# Mutations in a nanobody directed at a C-type lectin domain-containing protein

Target, a C-type lectin domain-containing protein from percomorph fishes (possibly a single domain of it): MDETLMVILLLSGFCTPCTPFRNDYLFINKNMTWDEAYQYCLMEQKELAQIQSLENNTSMLNTQTAGYTDKAWIGLFENASDWTWVDGETATYFEWGNVQPDNIDTDEYCVTIDNDGRWGFANCSLKKPFVCQDDVDLEKLHEGEGEMTWNDAKTSCTESGWLLATIPDSKVNSDVQSKVNQTEIWIGLSRPKLWHWSEAGENNFTNWQEGQPDNSNGEDSCAAVVLKDGTWTDEPCNATYPFFCYGDRSGMCGIVSLRKAWKVY

Starting nanobody (VHH), 118 residues: QVQLVESGGGLVQPGGSLRLSCVDSRSTISLYRNNWYRQAPGKERELVAALSRSGRTAYADSVKGRFTISRDNAKNTVYLQMRDLKPEDTAVYYCNLRDTDTGEDTPWGQGTQVTVSS

A model of the two together, with the target as the first chain:
Amino acid sequence: MDETLMVILLLSGFCTPCTPFRNDYLFINKNMTWDEAYQYCLMEQKELAQIQSLENNTSMLNTQTAGYTDKAWIGLFENASDWTWVDGETATYFEWGNVQPDNIDTDEYCVTIDNDGRWGFANCSLKKPFVCQDDVDLEKLHEGEGEMTWNDAKTSCTESGWLLATIPDSKVNSDVQSKVNQTEIWIGLSRPKLWHWSEAGENNFTNWQEGQPDNSNGEDSCAAVVLKDGTWTDEPCNATYPFFCYGDRSGMCGIVSLRKAWKVY
Amino acid sequence: QVQLVESGGGLVQPGGSLRLSCVDSRSTISLYRNNWYRQAPGKERELVAALSRSGRTAYADSVKGRFTISRDNAKNTVYLQMRDLKPEDTAVYYCNLRDTDTGEDTPWGQGTQVTVSS
């Protein structure tokens, strides 16, 4: 009876019940950069470790590591976000000059305007002249005093009750251009660095070691877990460590897990 | 049944280029891991390129530096740009979407044939 039923189900295209998605971590004792570890897990039909809860973190730490207790990569990294104005709006209008930003992690992620109305990008720590936009009268521009880093220029404008200039369209761009006669003037556009899970959209869980991330190197960083205590540190992404892969071990099931569908019924 | 449509294949000489497209009319592709697989005659289907939800890429060693996966969210389309094609790249190419929260894949489409011959 059971064997005949199994043959009929297989011939009709139904699979035997299988284990649907499971939170299984696997330790890979190979020293790789974060990108190499990411690619390794992905090619194994898994992902670099995704951690959504303290329970997940504990499960990862219970994995067989053959006595290794130091740092291992997890699937959290810091990267440049969307180009964002100081008022919090994502930019949709651009006037880049001959060189467009390459969207790669770089220390040149703050934006300038030239006297021809074209935009450039530069290291946010450089001191440059800047222009503030009046919060009440948006057509009124105020040249900042001296030269400042982008963040100091932003602060200077807000302390005066203004904003580092925001440019939502070509009309405002022409207004800014017409009122300044200098090159490489800070405007209120940047691409802030944010931490992302490599495979997750909405995941706010963190387990940073005290004082981490420290962001000491100025480059994009990647997260490693310290196996001894389960807390995380930020590390240069080109450092090499062992790592955890994460993913299901599902059987031969199709698009929809038959196990989940069976249980719902 | 099948909602993904692959296109852009064809016959090409060694060293040539093709761009494959994968269109999905039902799903927002950026919510899923986007994959390209290939299957040569008599061989198992193999993963060639992957694009994560966060925009990171991975490639099989045999295609690194020659293939580029990308997507256009406005057109809801996944691409595989293939350059410096070799005879061993001859295969039927398939795309799919993987829900990384559940581990489930979309069903295979008909694929698009790429043939590299002198």
């Amino acid at each position: 009876m059971d064997e005949t039923l199994m043959v009929i189900l297989l011939l009709s295209g139904f699979c035997t019940p299988c284990t649907p998605f499971r939170n299984d971590y696997l330790f890979i004792n190979k020293n790789m950069t974060w990108d190499e570890a990411y690619q390794y897990c992905l090619m194994e039909q898994k992902e670099l470790a995704q951690i959504q809860s303290l329970e997940n973190n504990t499960s990862m730490l219970n994995t067989q590591t053959a006595g290794y207790t130091d740092k291992a990569w997890i699937g959290l990294f810091e990267n440049a976000s969307d180009w964002t104005w100081v008022d919090g709006e994502t930019a949709t209008y651009f006037e880049w000059g001959n060189v467009q930003p390459d969207n790669i992690d770089t220390d040149e992620y703050c934006v300038t305007i030239d006297n021809d109305g074209r935009w450039g990008f530069a290291n946010c720590s450089l001191k440059k002249p800047f222009v503030c936009q009046d919060d009440v009268d948006l057509e009124k521009l105020h040249e900042g005093e001296g030269e400042m880093t982008w963040n100091d220029a932003k602060t200077s404008c807000t302390e005066s009750g203004w904003l580092l200039a925001t440019i939502p369209d070509s009309k405002v761009n022409s207004d800014v251009q017409s009122k300044v006669n200098q090159t490489e003037i800070w405007i209120g556009l940047s691409r802030p660095k944010l931490w992302h899970w490599s495979e997750a959209g909405e995941n706010n869980f963190t387990n940073w070691q005290e004082g981490q991330p420290d962001n000491s190197n100025g480059e994009d960083s990647c997260a490693a877990v310290v196996l001894k205590d389960g807390t995380w540190t930020d590390e240069p992404c080109n450092a090499t460590y062992p790592f955890f892969c994460y993913g299901d071990r599902s059987g031969m099931c199709g698009i929809v897990s038959l196990r989940k569908a069976w249980k719902v019924y | 049944q099948v909602q993904l449509v692959e296109s852009g294949g064809g016959l090409v000489q060694p060293g040539g280029s093709l761009r494959l497209s994968c269109v999905d009319s039902r799903s927002t592709i950026s919510l899923y891991r986007n994959n390209w697989y290939r299957q040569a005659p008599g061989k198992e289907r193999e993963l060639v390129a992957a694009l994560s939800r966060s925009g990171r890429t991975a490639y099989a060693d045999s295609v690194k530096g020659r293939f580029t996966i990308s997507r256009d969210n406005a057109k809801n389309t996944v691409y595989l740009q293939m350059r410096d094609l070799k005879p061993e790249d001859t295969a039927v190419y398939y795309c799919n979407l993987r829900d990384t929260d559940t581990g489930e894949d979309t069903p295979w489409g008909q694929g698009t044939q790429v043939t590299v011959s002198s």

The site on the target includes the helical residues Trp34, Asp35, Tyr38, Gln39, Leu42 and Met43, and the strand residues Phe77 and Tyr246. Loops contribute Arg22, Asp24, Gln45, Lys46, Glu47, Ser198, Glu199, Gly247 and Asp248. Numbering is sequential along each chain and follows no antibody scheme.

All structures and binding outcomes here are computer predictions, not measurements. Each trial mutates the nanobody and is compared with the running best. At first this is the starting design, which the model cannot place reliably on the target.

## Trial 1: arginine 98 to aspartate

Arginine 98 to aspartate reverses a charge in CDR3, at a residue with no dependable target contacts. The variant scores below the starting design and is dropped. Its position on the target is also uncertain, so no particular interaction accounts for the difference.

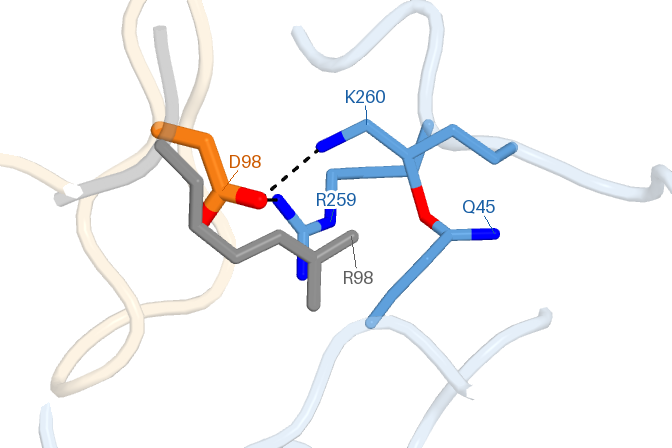
Arginine 98 to aspartate, with the old side chain in gray, the new one in orange, and target Gln45, Arg259 and Lys260 in blue. These views use one predicted model apiece and draw its polar contacts as dashes; the discussion ignores those that don't recur across predictions.

## Trial 2: aspartate 101 to arginine

The opposite charge reversal, aspartate 101 to arginine, falls further along CDR3, where again no partner can be assigned. This mutation is computed to be unfavorable. The complex remains poorly defined and offers no explanation.

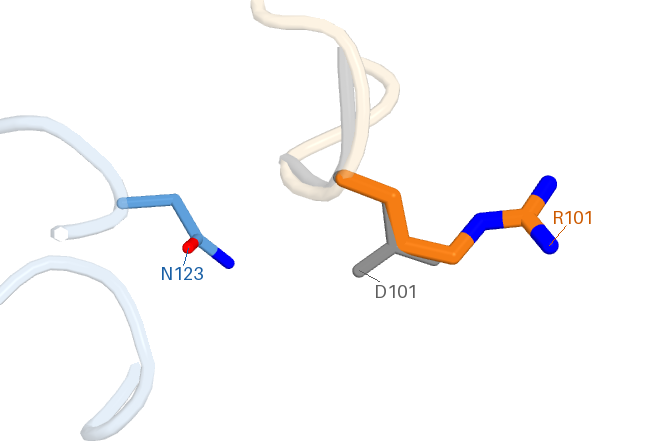
Aspartate 101 to arginine, shown with target Asn123.

## Trial 3: threonine 100 to arginine

Threonine 100 to arginine replaces a short polar CDR3 residue, whose contacts are unknown, with a long cationic one. The variant is predicted to bind worse. The site has acidic residues that could pair with arginine, but no credible binding mode emerges.

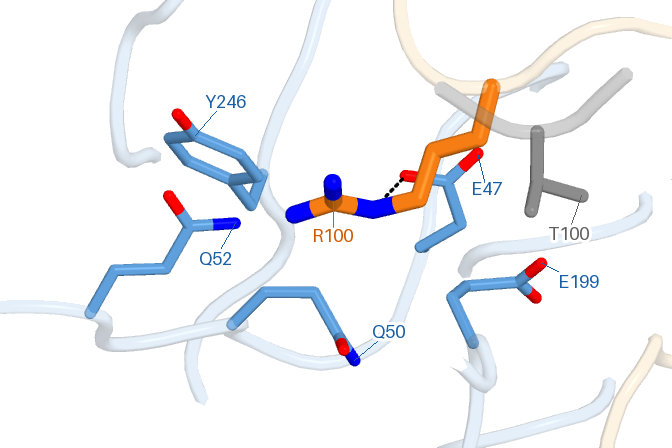
Threonine 100 to arginine, with target residues including Glu47, Glu199 and Tyr246.

## Trial 4: arginine 33 to lysine, serine 52 to leucine and glycine 103 to aspartate

This trial combines arginine 33 to lysine in CDR1, serine 52 to leucine in CDR2 and glycine 103 to aspartate in CDR3. None of the original residues has an established partner. Together the mutations score below the starting design. Docking is still unreliable, and their individual effects cannot be separated.

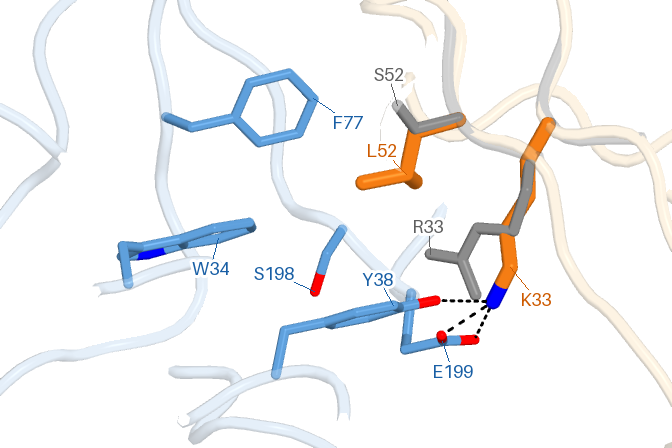
Arginine 33 to lysine and serine 52 to leucine, with target Trp34, Tyr38, Phe77, Ser198 and Glu199.

## Trial 5: arginine 33 to alanine

Arginine 33 to alanine reduces a large, charged CDR1 side chain of unknown contacts to a methyl group. The computed effect is unfavorable, and the starting design is retained. Neither version settles on the target well enough to suggest why.

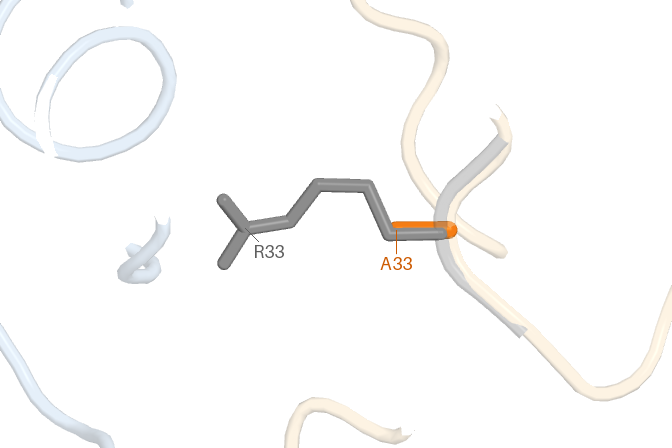
Arginine 33 to alanine, with no target residue near enough to draw.

## Trial 6: serine 52 to arginine, arginine 53 to lysine and threonine 100 to isoleucine

Serine 52 to arginine and arginine 53 to lysine alter CDR2, while threonine 100 to isoleucine removes a hydroxyl from CDR3. The old residues have no trustworthy contacts. The combination is predicted to bind worse and is discarded. It too lacks a well-defined orientation, and the loss cannot be assigned to any single mutation.

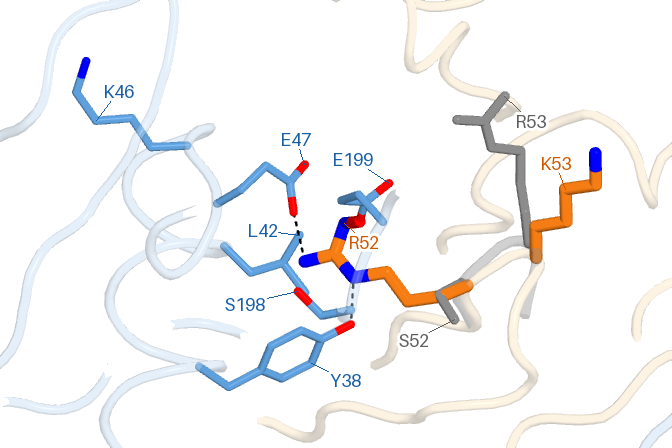
Serine 52 to arginine and arginine 53 to lysine, with target residues including Tyr38, Leu42, Glu47 and Glu199.

## Trial 7: threonine 57 to serine

Threonine 57 to serine removes a methyl group from a CDR2 residue with no assigned partner. The variant scores above the starting design and becomes the running best.

The nanobody now adopts a defined pose, in which its Ser57 only grazes target Tyr38 and Gln39. Such faint contact does not explain the gain. An indirect effect on the shape of CDR2 is possible.

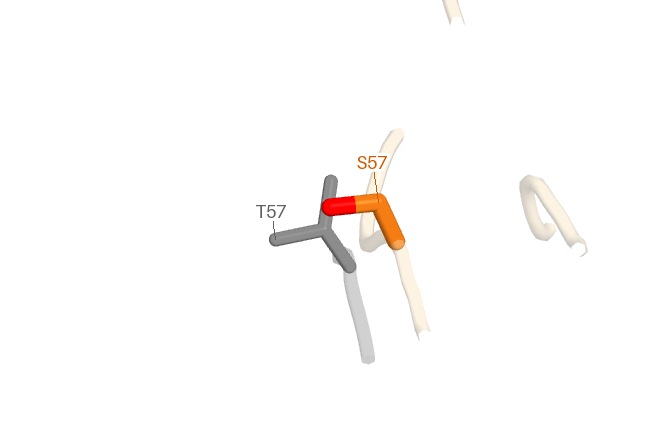
Threonine 57 to serine, with no target residue within drawing range.

## Trial 8: arginine 33 to alanine

Arginine 33 to alanine is now made alongside Ser57. In the running best, this arginine lies against target Leu42, hydrogen-bonds to the backbone of Lys46 and forms salt bridges with Glu47 and Glu199. The mutation is computed to be favorable and is carried forward.

Ala33 makes no lasting contact, but the nanobody repositions. Its Ser52 meets target Leu42, its Arg53 pairs with Glu47 and its Arg98 rests on Gln45. Nanobody Arg53 and Arg56 lose contact with target Ala200 and Phe77, respectively. Removing the long arginine may let these neighbors seat better. The same mutation scores below its parent in trial 5, so its predicted value depends on the background.

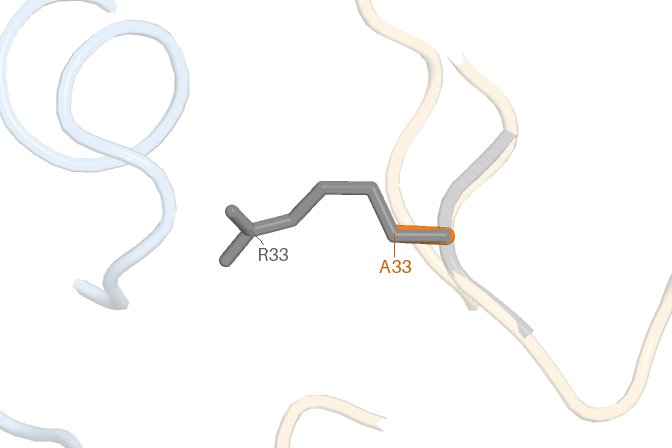
Arginine 33 to alanine in the Ser57 background, with no target residue close enough to appear.

## Trial 9: aspartate 99 to tyrosine

Aspartate 99 to tyrosine changes a CDR3 residue that touches target Lys260 and forms a salt bridge with it. The variant is predicted to bind far worse and is not kept. The model can no longer place the nanobody with confidence. Loss of the charge pair may be responsible, although the bulky ring could also disturb the loop.

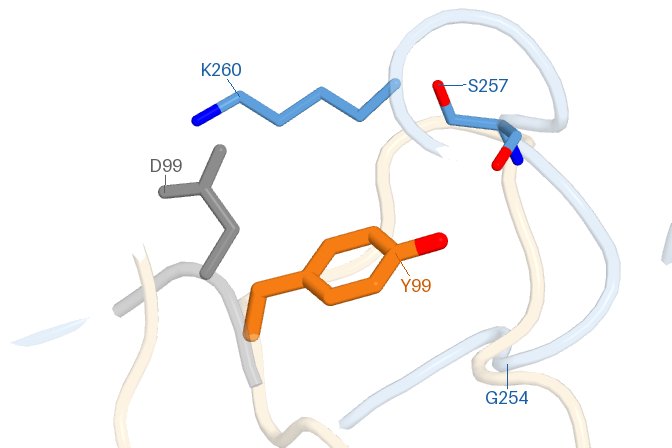
Aspartate 99 to tyrosine, with target Gly254, Ser257 and Lys260.

## Trial 10: arginine 56 to tyrosine

Arginine 56 to tyrosine affects a CDR2 residue that forms a salt bridge with target Asp35 and leans on Tyr38. It scores below the running best, so arginine stays. The tyrosine still touches target Tyr38 and hydrogen-bonds to Asp35, with some movement of the nanobody. A neutral hydroxyl on a rigid ring probably suits this spot less well than a flexible, positively charged side chain.

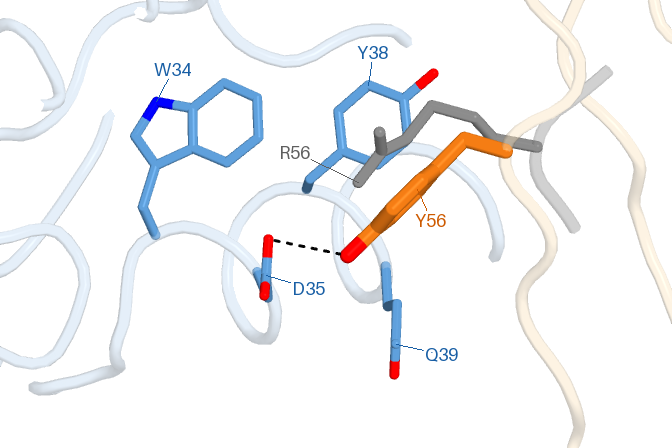
Arginine 56 to tyrosine, with target Trp34, Asp35, Tyr38 and Gln39.

## Trial 11: aspartate 101 to leucine

Aspartate 101 to leucine makes a CDR3 residue hydrophobic where the original has no persistent target contact. This variant is predicted to bind better and becomes the running best.

As the nanobody adjusts, its Leu101 settles against target Tyr246 and makes a backbone-to-backbone hydrogen bond with Arg249. Nanobody Arg98 gains a salt bridge with target Asp248, and nanobody Thr100 bonds to the same residue through both backbones. Leucine plausibly helps by covering the aromatic ring and by removing a negative charge near Asp248, letting CDR3 approach.

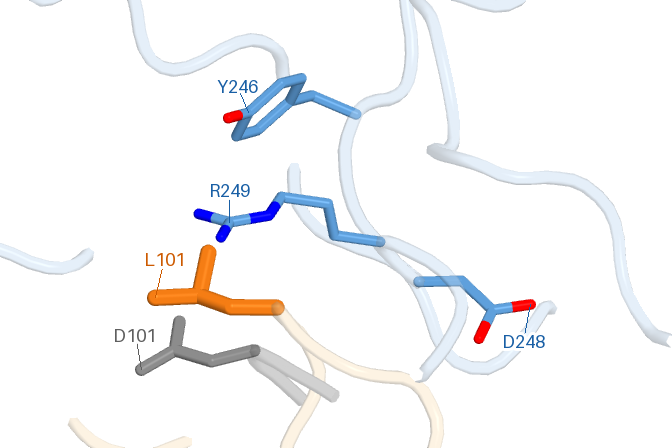
Aspartate 101 to leucine, with target Tyr246, Asp248 and Arg249.

## Trial 12: tyrosine 59 to leucine

Tyrosine 59 to leucine replaces a CDR2 ring that only brushes target Met43. The variant scores about level with the running best and is not adopted. Leucine makes equally marginal contact with Met43, which suggests that the ring contributes little at this edge of the interface.

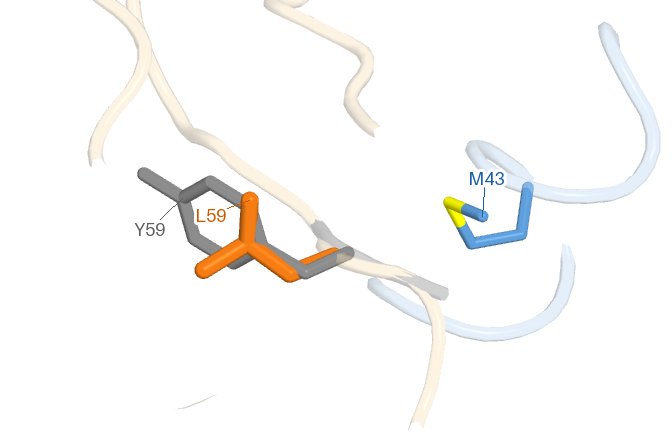
Tyrosine 59 to leucine, shown with target Met43.

## Trial 13: alanine 33 to leucine, arginine 53 to lysine and threonine 100 to isoleucine

Alanine 33 to leucine, arginine 53 to lysine and threonine 100 to isoleucine are made together. Nanobody Ala33 has no stable partner, while Arg53 forms a salt bridge with target Glu47 and a backbone hydrogen bond to Glu199. Nanobody Thr100 touches and hydrogen-bonds to target Glu47, and bonds to the backbone of Asp248. The set is computed to be favorable, and all three mutations enter the running best.

Nanobody Leu33 now reaches target Leu42 and Gln45, and Lys53 preserves the arginine's interactions. Ile100 gives up the hydrogen bond to target Glu47 but lies against Lys46 and Glu47, keeping the backbone bond to Asp248. Elsewhere, nanobody Tyr37 loses a hydrogen bond to target Gln45, and nanobody Arg98 loses its salt bridge with Asp248.

Added nonpolar contact may outweigh these polar losses, but no mutation can be credited alone. Lys53 and Ile100 also appear in trial 6, which scores below its parent, though with a different background and third mutation.

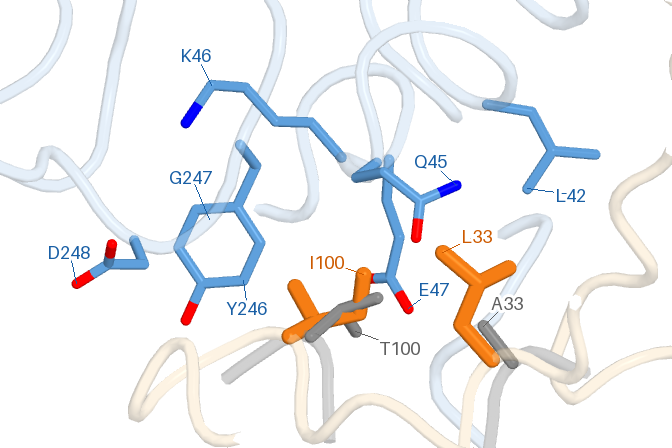
Threonine 100 to isoleucine and alanine 33 to leucine, with target residues including Leu42, Gln45, Lys46, Glu47 and Asp248.

## Trial 14: alanine 58 to leucine

Alanine 58 to leucine enlarges a CDR2 residue that sits against Gln39, Leu42 and Met43 of the target helix. The variant scores far below the running best and is dropped. The nanobody docks in another way, with Leu58 touching target Gln39 and Tyr40 and leaving Leu42 and Met43. The original space probably fits a methyl group but cannot hold leucine.

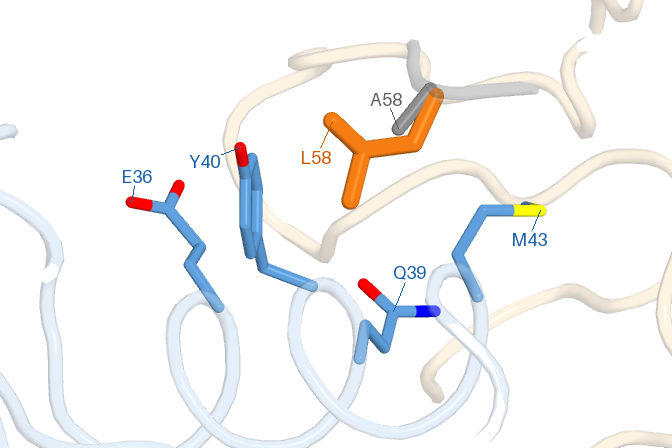
Alanine 58 to leucine, with target Glu36, Gln39, Tyr40 and Met43.

## Trial 15: serine 57 to histidine

Serine 57 to histidine introduces a ring at a CDR2 position that skims target Gln39 and Leu42. Predicted binding is essentially unchanged, and serine is retained. Histidine touches the same residues just as lightly, while nanobody Arg56 gains contact with target Phe77. The position evidently has room, so small size alone is unlikely to explain the result of trial 7.

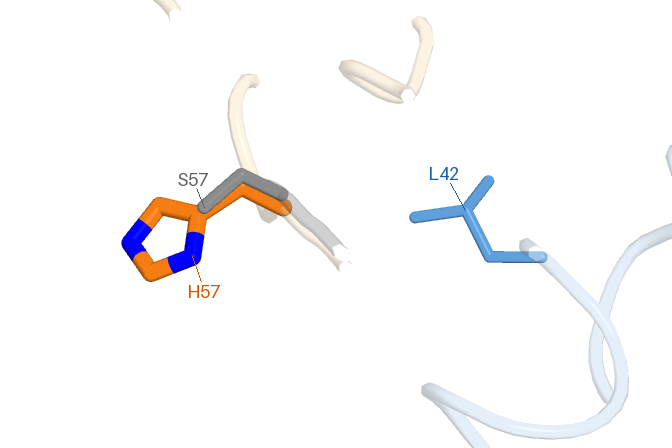
Serine 57 to histidine, shown with target Leu42.

## Trial 16: leucine 101 to isoleucine

Leucine 101 to isoleucine moves the branch point of a CDR3 side chain. In the running best, this leucine contacts target Tyr246 and makes a backbone hydrogen bond to Arg22. The mutation is computed to be about neutral, so leucine remains. Isoleucine keeps the Tyr246 contact without the hydrogen bond, suggesting that hydrophobic contact is the more important feature.

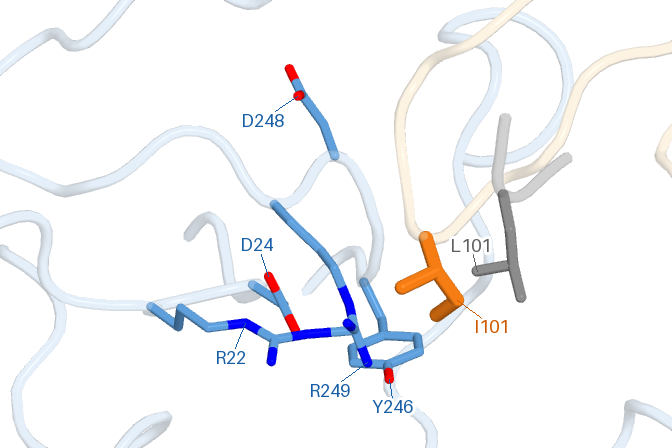
Leucine 101 to isoleucine, with target Arg22, Asp24, Tyr246, Asp248 and Arg249.

## Trial 17: arginine 98 to aspartate

Arginine 98 to aspartate is revisited in the running best, where this CDR3 arginine lies along target Gln45. The variant is predicted to bind far worse and is not carried forward.

Asp98 scarcely reaches Gln45, and the nanobody is displaced. Its Asn35 loses a hydrogen bond to target Gln45, and its framework Leu47 loses contact with the same residue. The long arginine probably supports this whole cluster, and a negative charge may also be unwelcome near target Asp248. The direction agrees with trial 1.

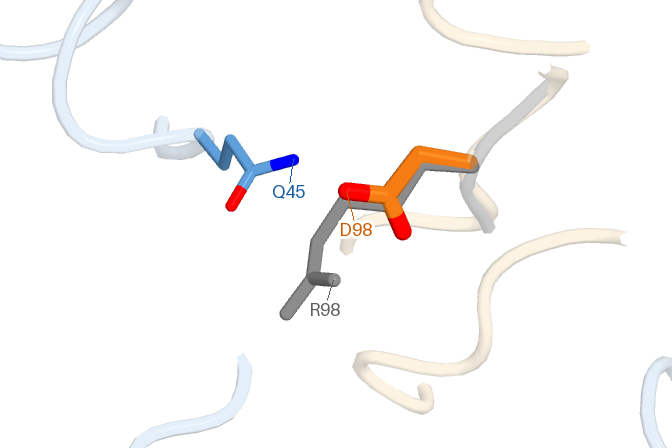
Arginine 98 to aspartate, shown with target Gln45.

## The final design

The overall best is the design from trial 13: QVQLVESGGGLVQPGGSLRLSCVDSRSTISLYLNNWYRQAPGKERELVAALSKSGRSAYADSVKGRFTISRDNAKNTVYLQMRDLKPEDTAVYYCNLRDILTGEDTPWGQGTQVTVSS

It differs from the start by arginine 33 to leucine, arginine 53 to lysine, threonine 57 to serine, threonine 100 to isoleucine and aspartate 101 to leucine. It scores far above the starting design, and its interface is modelled with confidence.

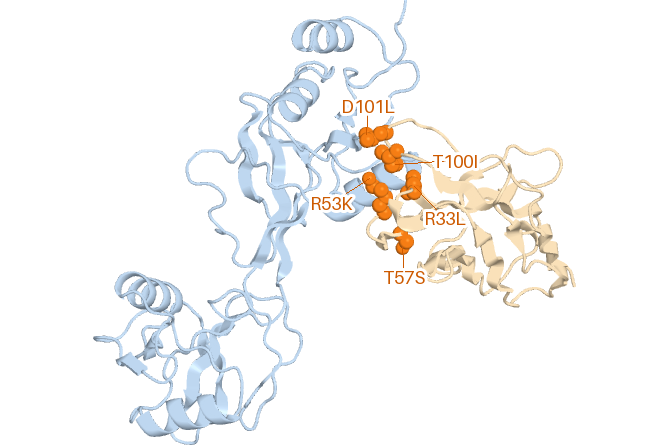
The whole final complex, with the target in pale blue, the nanobody in pale orange and the side chains that differ from the start as orange spheres.

## What the predictions favor at this site

The predictions favor a close, largely nonpolar fit against the target helix. Nanobody Leu33, Ala50, Ser52 and Ala58 gather around target Leu42, while nanobody Leu47 and Ala58 cover Met43. Position 58 appears to need a small side chain. Position 33 accepts leucine, and in the docked design alanine scores above arginine there. Target Gln45 is a second focus, contacted by nanobody Leu33, Leu47 and Arg98 and hydrogen-bonded by Asn35.

Target Glu47 and Glu199 are matched by positive charge and small hydrogen-bonding groups in CDR2. Lysine or arginine at nanobody position 53 pairs with Glu47. Nanobody Ser52 bonds to target Tyr38 and Glu199, and Ser54 to Glu199 and the backbone of Ser198. Arginine is favored over tyrosine at position 56, which finally rests on target Trp34 and Tyr38.

In CDR3, the predictions favor leucine or isoleucine at position 101, against target Tyr246. Isoleucine fits at position 100, beside target Lys46 and Glu47, with its backbone bonded to that of Asp248. Nanobody positions 57 and 59 are peripheral and tolerate histidine and leucine, respectively, although serine scores above threonine at 57. The mutations to avoid most, on these predictions, are leucine at 58, aspartate at 98 and tyrosine in place of Asp99.